Shaping a minibinder for a Bacteroidota ABM domain protein

The target is an ABM domain-containing protein from Bacteroidota, and its sequence, possibly one domain of a longer chain, is: MKNLKTDKIITLAELTIHPEFVEEVLPLANDTRKHILLEEGCESFSLLRKTDNPNVLVIFATYTSKQTYEWHLEQEYVKQFFAFLEGKLTEKPRMSYLGEL

The site spans a helix carrying D31, R33, K34, H35, L37 and L38, a loop with E39, E40 and C42, and a strand from E43 to L48. The binder is a helical miniprotein of 76 residues that starts as: QNISPSDEELVNFIIAFWEASENGSEAEIQAYAREYRELRRKLSPETFRRVVEEIRRRLGEISPEYREFLEDIRRQ

Predicted structure:
């Protein structure tokens, strides 16, 4: 029987930002996305915000494998983005890892 | 439209991808990114290096962010 699970890493991240910081985070988030979209292992990377709470950024992304996801996490632009967020979130990032049905 | 990739077409694509990454809708950005990944799979790294050098020659001075975008493409 064929295995229906994939090696892909599918992530959903919610970043709840203090209202006083959200507008300064947006330009850096968009610049960071530009680097991520060029990663060989990034199949998609959507940068979104909740319409009913625009202080919440939502990142929905797919990476081709655990190896490419781990490589992504090691990039300086990713580390710098999360370092910039220190002290600007109302809670820790909420991370969910998803599977295809 | 069934157009084979060429240096000129790739130049135009990368410029448009940059512009979409600055000003495009989420759907437009994702569409460019998907096509970029397909082109990356089909074309040699030398083709991308050659095209990045041509873009830099045509545009001259560009923003630091644009330069990083092009360098990311060149380095693969």
């Amino acid at each position: 029987m064929k295995n229906l699970k994939t090696d892909k890493i599918i992530t959903l991240a919610e970043l709840t930002i203090h209202p006083e910081f959200v507008e300064e985070v947006l330009p850096l988030a968009n610049d960071t996305r530009k680097h991520i979209l060029l990663e060989e292992g990034c199949e998609s990377f959507s940068l979104l915000r909740k319409t009913d709470n625009p202080n919440v950024l939502v990142i929905f992304a797919t990476y081709t494998s655990k190896q490419t996801y781990e490589w992504h996490l090691e990039q300086e632009y990713v580390k710098q983005f999360f370092a910039f967020l220190e002290g600007k979130l109302t809670e820790k990032p909420r991370m969910s890892y998803l599977g295809e049905l | 439209q069934n157009i084979s990739p060429s240096d000129e077409e790739l130049v135009n694509f990368i410029i448009a991808f940059w512009e979409a990454s600055e000003n495009g809708s989420e759907a437009e950005i994702q569409a460019y990114a998907r096509e970029y990944r397909e082109l990356r799979r089909k074309l040699s790294p030398e083709t991308f290096r050659r095209v990045v050098e041509e873009i830099r020659r045509r545009l001259g001075e560009i923003s630091p962010e644009y330069r990083e975008f092009l360098e990311d493409i060149r380095r693969q």

All structures and binding effects described here are predicted by a model, and none is an experimental finding. Each step mutates the baseline, meaning the best binder so far, and is compared with it.

Does E to L at position 65 help or harm predicted binding? It harms it greatly. Binder E65, on helix 4, lies near the similarly charged target D31, so removing its charge might seem useful. Yet with leucine the binder cannot be placed reliably on the target. The old contact does not explain this, and the starting design remains the baseline.

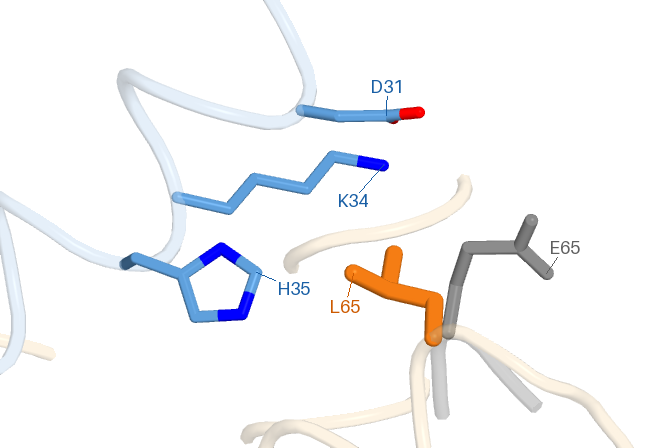
E to L at position 65 beside target D31, K34 and H35, with the old side chain gray, the new one orange and target residues blue. In every panel, a dashed line is a polar contact in that particular model; the text goes by what most predictions agree on, which may be fewer bonds.

With F to L at position 17 and W to E at position 18, is the binder expected to hold on as well as before? No, far less well. On helix 1, binder F17 rests against target L38 and binder W18 against target K34. The variant has no dependable binding arrangement. Lost aromatic surface is a plausible cause, though the two mutations cannot be judged separately. Neither is kept.

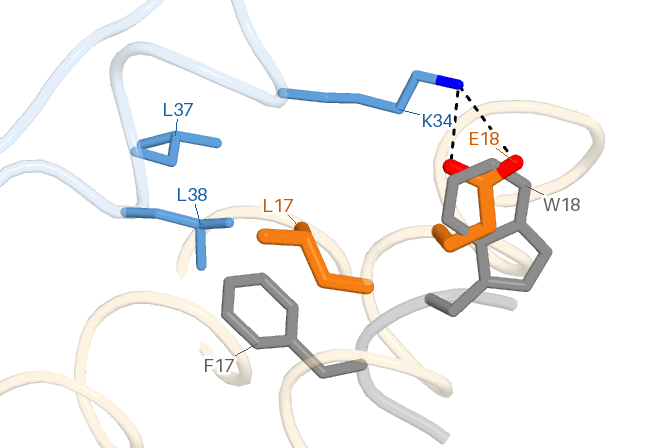
F to L at position 17 and W to E at position 18, with target K34, L37 and L38.

True or false: E to R at position 22 with Y to L at position 36 would outperform the baseline? False, it is predicted to underperform. Binder E22 forms a salt bridge with target K34, despite lying near target D31, and binder Y36 on helix 2 covers target L38. The variant's placement is uncertain. Arginine may repel the lysine, or leucine may cover too little, and both are dropped.

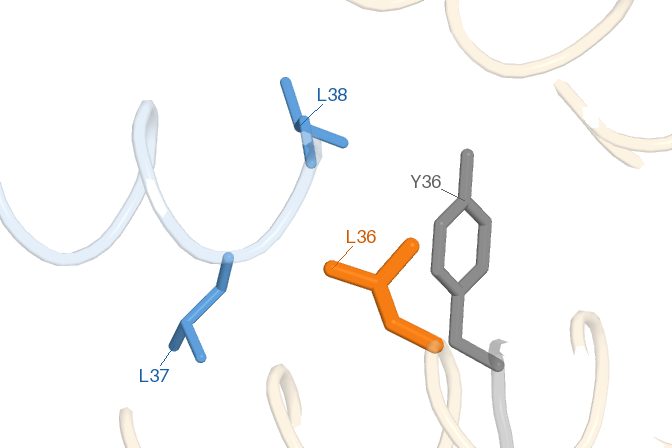
Y to L at position 36, with target L37 and L38.

How is predicted binding affected by S to L at position 21? Very positively. Binder S21, on helix 1, touches target K34 and makes a backbone hydrogen bond to target N30. Leucine loses that bond but stays against the lysine, whose long hydrocarbon stem probably suits a larger nonpolar neighbor. Elsewhere, binder I29 now meets target R33, binder R40 touches target E40 and bonds to its backbone, and binder E65 no longer crowds target D31. This variant becomes the baseline.

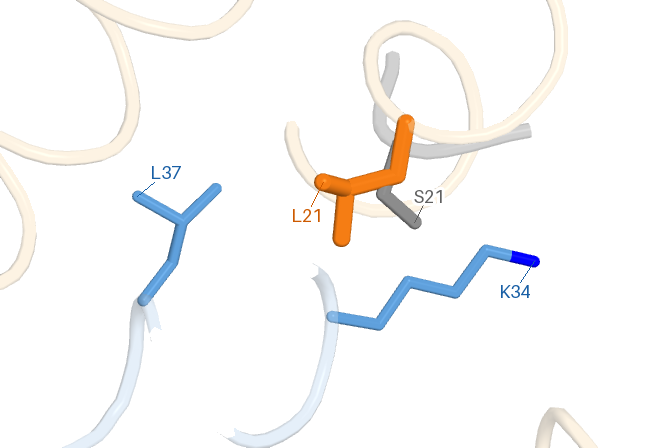
S to L at position 21, with target K34 and L37.

Do Q to E at position 30 and Y to I at position 36 help or harm? They harm modelled binding severely and are discarded. Binder Q30, on helix 2, hydrogen bonds to the backbone of target F45, whereas glutamate only grazes target S44 and F45. Glutamate lacks the amide's hydrogen bond donor, which may matter along a strand. Binder I36 still reaches target L38 but could share the blame. A new salt bridge from binder R41 to target E40 does not rescue the pair.

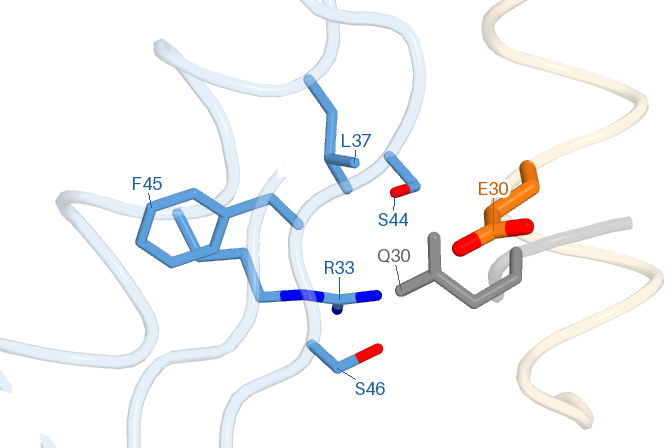
Q to E at position 30, with target R33, L37, S44, F45 and S46.

Does the variant with T to S at position 47 still hold onto the target as well? Yes, about as well in the prediction. This helix 3 position has no lasting target contact with either residue. Binder R40 lets go of target E40 at no evident cost, suggesting that contact is dispensable. The baseline keeps threonine.

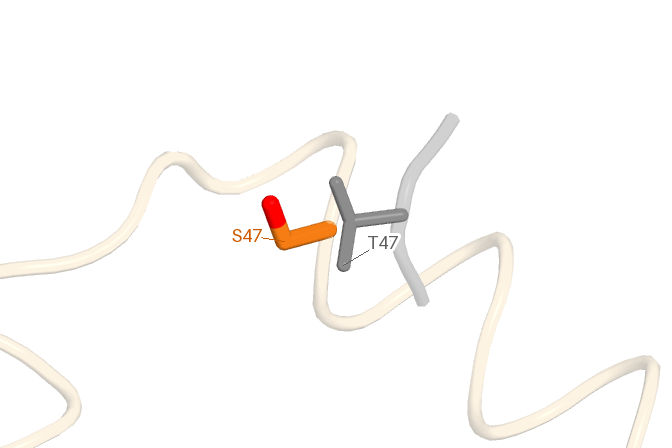
T to S at position 47, with no target residue near enough to draw.

True or false: Q to W at position 30 with F to H at position 69 would beat the baseline? False, its computed binding is weaker. Binder Q30 bonds to the target strand and binder F69 leans on target L38, but neither replacement keeps a stable contact, and the binder sits differently. Tryptophan may be too bulky for the strand, or histidine too polar for the leucine. Both are set aside.

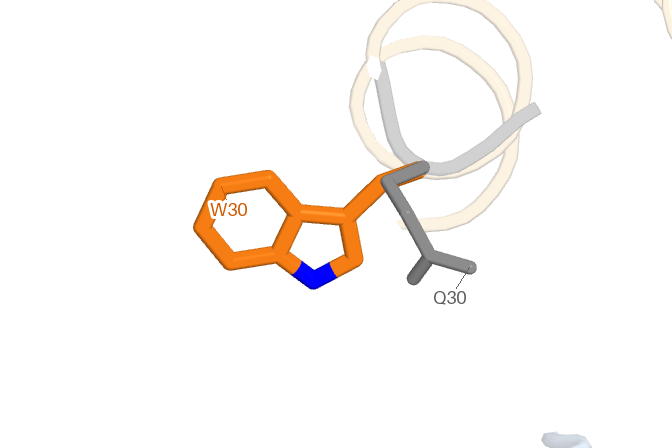
Q to W at position 30, with the old binder overlaid on the new pose and no target residue near enough to draw.

How is predicted binding affected by Q to N at position 76? It isn't, really. At the binder's tail, Q76 touches target L38 and bonds to the backbone of target E40. The shorter asparagine bonds to the backbone of target L38 instead, apparently a fair exchange, and binder R40 again releases target E40. The baseline is unchanged.

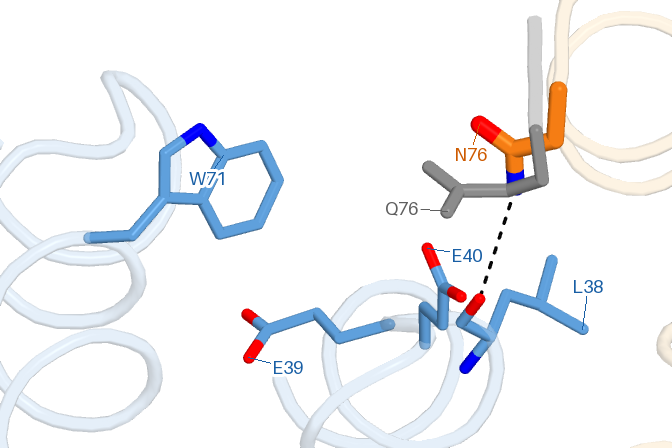
Q to N at position 76, with target L38, E39, E40 and W71.

Do Q to L at position 30 and D to R at position 72 help or harm? They harm predicted binding and are not retained. Leucine's side chain cannot hydrogen bond to the strand and lies against target L37 instead. Binder D72 bonds to target H35, while arginine bonds to that residue's backbone, and both touch target L38. The binder shifts, and its E26 loses a bond to the backbone of target L47. Either mutation could be disturbing the alignment.

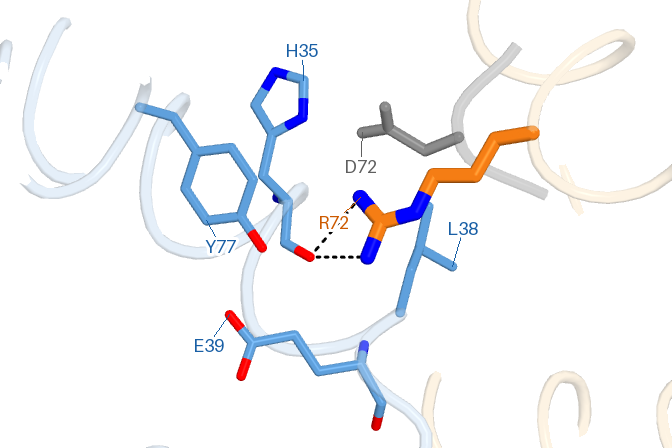
D to R at position 72, with target H35, L38, E39 and Y77.

With E to R at position 22 and I to L at position 29, does the binder hold on as well as before? No, it is expected to hold far less well. Arginine gives up the salt bridge to target K34 and finds no regular partner. Binder I29 lies against target R33, but leucine only brushes target R33 and L37, so shape may matter as well as greasiness. Either loss could be responsible, and the baseline stands.

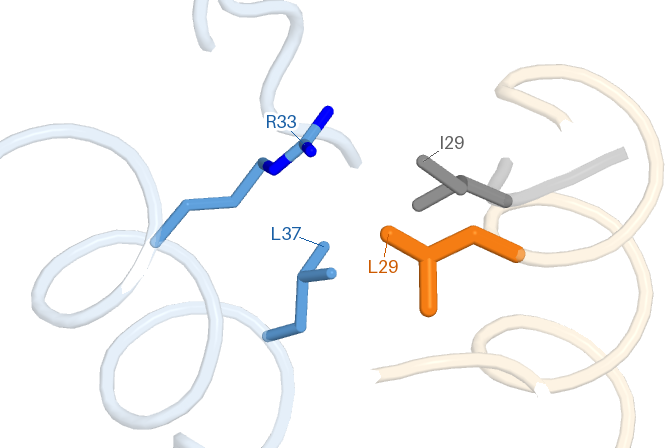
I to L at position 29, with target R33 and L37.

True or false: E to G at position 26 with Y to V at position 36 would bind better than the baseline? False, it is predicted to fall far short. Binder E26 forms a salt bridge with target R33, touches target S46 and bonds to the backbone of target L47. Glycine does none of this and may also loosen helix 2. Valine still meets target L38, although its smaller size could contribute. The pair is rejected.

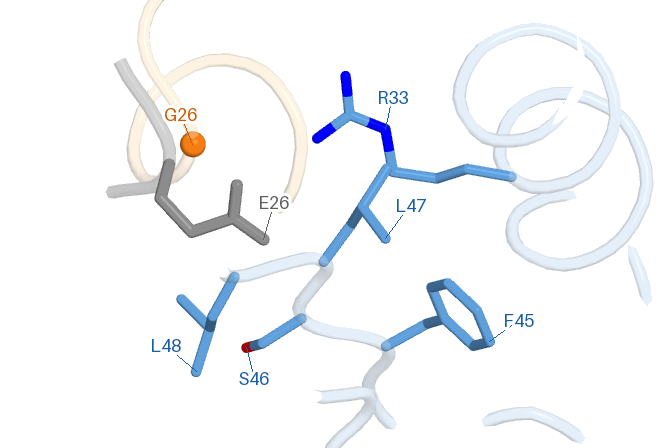
E to G at position 26, with target R33, F45, S46, L47 and L48.

How is modelled binding affected by F to D at position 69? Very negatively. Binder F69, on helix 4, is among the nonpolar side chains surrounding target L38. With aspartate, no convincing complex emerges, probably because a small charged group is costly to bury there. Phenylalanine stays.

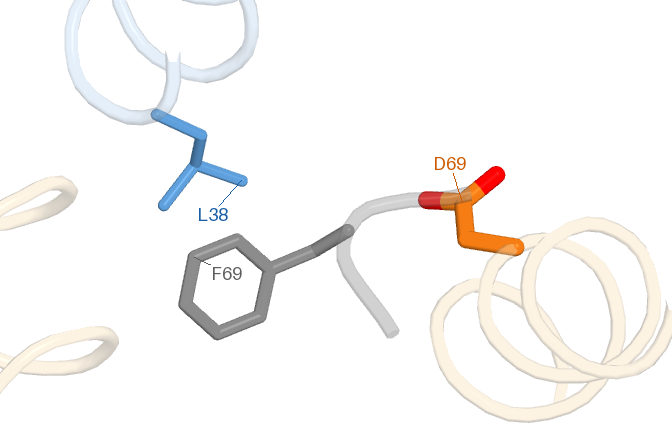
F to D at position 69 near target L38, with the variant overlaid on the earlier pose.

Does D to W at position 72 help or harm? It harms predicted binding badly. Binder D72 hydrogen bonds to target H35 and fits against both it and target L38. With tryptophan, the binder's position is unresolved. A short polar side chain seems to suit this spot better than a large ring, and aspartate remains.

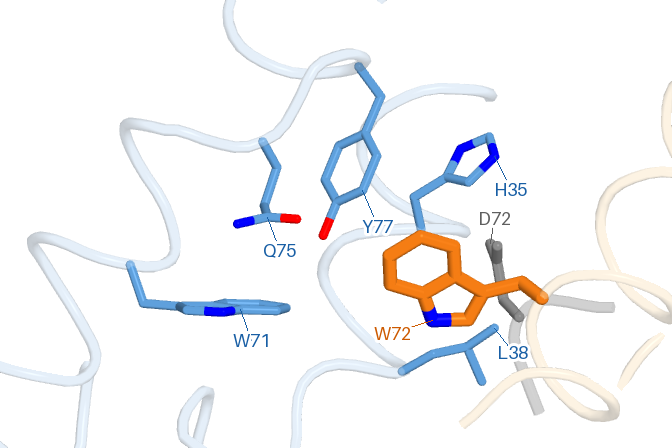
D to W at position 72, with target H35, L38, W71, Q75 and Y77.

Does the variant with I to D at position 29 keep its hold on the target? No, its predicted hold is much weaker. An acid near target R33 might be expected to form a salt bridge, but no trustworthy placement results. Binder I29 probably serves as a nonpolar surface for the arginine's stem, and it stays.

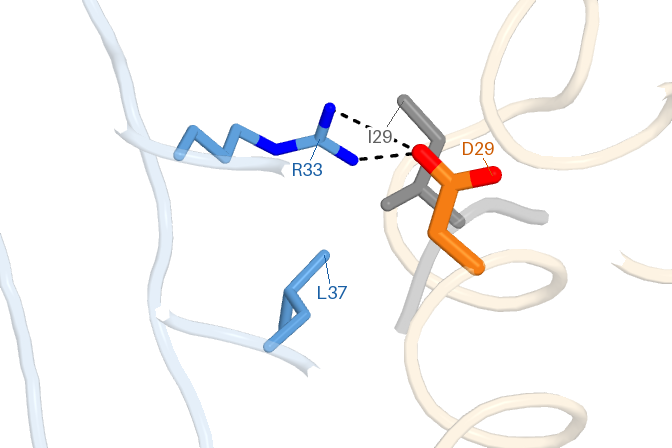
I to D at position 29, with target R33 and L37.

True or false: R to E at position 37 would outperform the baseline? False, the two are predicted to roughly tie. Binder R37, on helix 2, rests on target E43. Glutamate hydrogen bonds to target S44 instead, with the binder in a different orientation, so the tie does not show that the original arrangement tolerates a reversed charge. Arginine is retained.

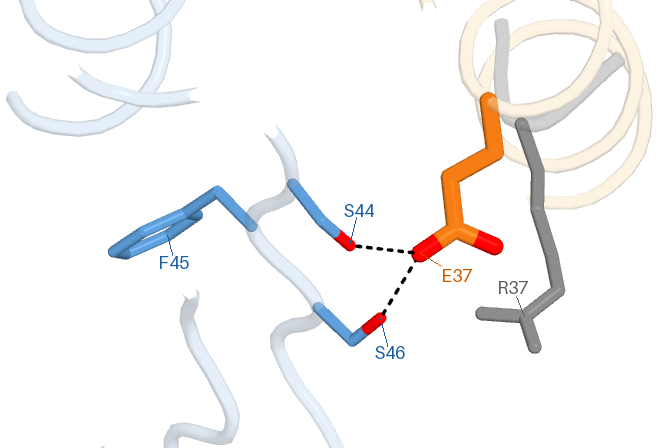
R to E at position 37 near target S44, F45 and S46, with the old binder overlaid on the new pose.

How is computed binding affected by E to Q at position 68 and I to S at position 73? It suffers greatly. On helix 4, binder E68 touches target H35 and binder I73 touches target L38. The variant cannot be positioned with any assurance. Serine would thin the nonpolar surroundings of that leucine, but the lost charge may also count. Neither mutation goes forward.

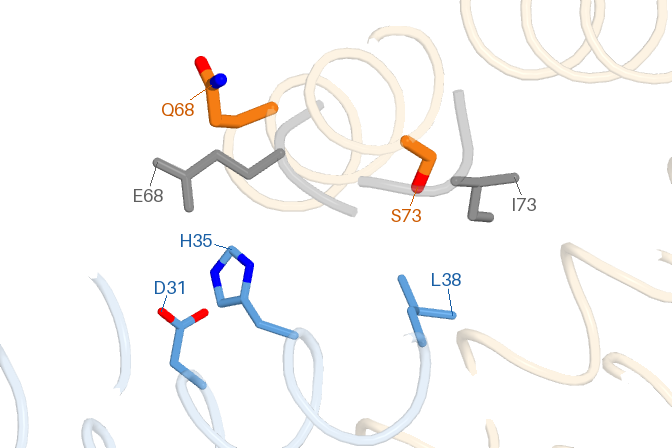
E to Q at position 68 and I to S at position 73 near target D31, H35 and L38, with the variant overlaid on the earlier pose.

Do R to A at position 37 and R to K at position 40 help or harm? They do great harm to predicted binding. Alanine scarcely reaches target E43, and lysine bonds to the backbone of target L37 and C42 in place of target E40. The binder shifts, and its F17 leaves target L38. Position 37 may need a long polar side chain, though the pairing leaves this unproven. Both arginines stay.

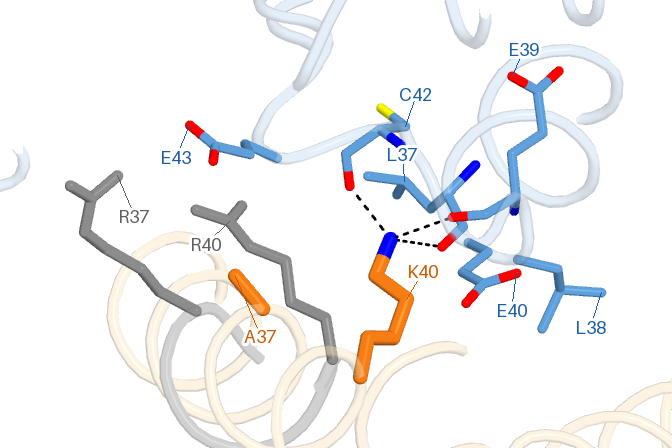
R to A at position 37 and R to K at position 40 near target L37, E40, C42 and E43, with the old binder overlaid on the new pose.

With Q to N at position 30 and R to A at position 34, does the binder hold on as well as before? Yes, and it is predicted to hold even better. Binder N30 keeps the bond to the backbone of target F45, adds one to target S46 and nestles against target S44. The shorter amide seems to fit the strand more closely. Position 34 has no persistent contact either way, but alanine could help indirectly, so the credit belongs to the pair. Although binder R40 leaves target E40 and binder D72 leaves target L38, this variant becomes the baseline.

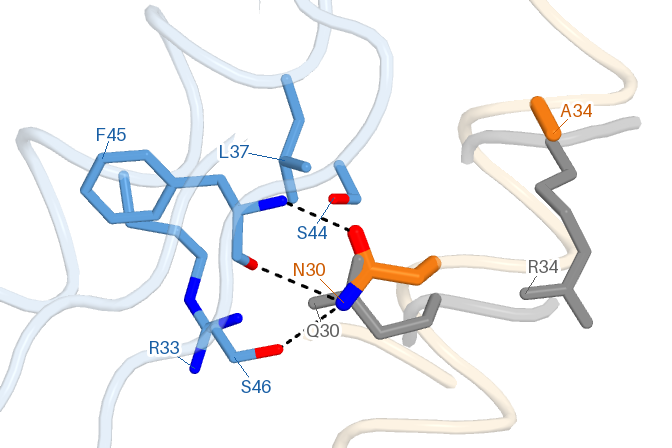
Q to N at position 30 and R to A at position 34, with target R33, L37, S44, F45 and S46.

The best design overall carries S to L at position 21, Q to N at position 30 and R to A at position 34. Its interface is modelled with confidence, and it is predicted to bind far better than the start. Its sequence is: QNISPSDEELVNFIIAFWEALENGSEAEINAYAAEYRELRRKLSPETFRRVVEEIRRRLGEISPEYREFLEDIRRQ

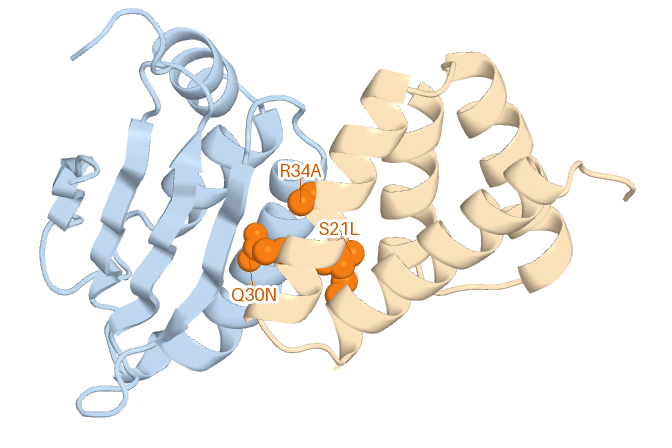
The final complex, with the target pale blue, the binder pale orange and side chains that differ from the start as orange spheres.

The predictions favor a binder that surrounds target L38 with large hydrophobic side chains, here F17, Y36, F69 and I73. They also favor nonpolar surface against the target's long basic residues, with binder W18 and L21 on target K34 and binder I29 on target R33. Among these, single mutations support positions 21, 29 and 69, while the others rest on contacts and paired changes.

Around that patch, the favored polar groups are an acid at binder position 26 linking target R33 to the strand, a short amide at 30 (alongside alanine at 34), a long polar side chain at 37 and aspartate at 72 for target H35. The predictions argue against aspartate at 29 or 69, bulk at 72 and leucine at 65, and, less directly, against arginine at 22 or smaller aliphatic residues at 36. Conservative changes at 47 and 76 are expected to make little difference.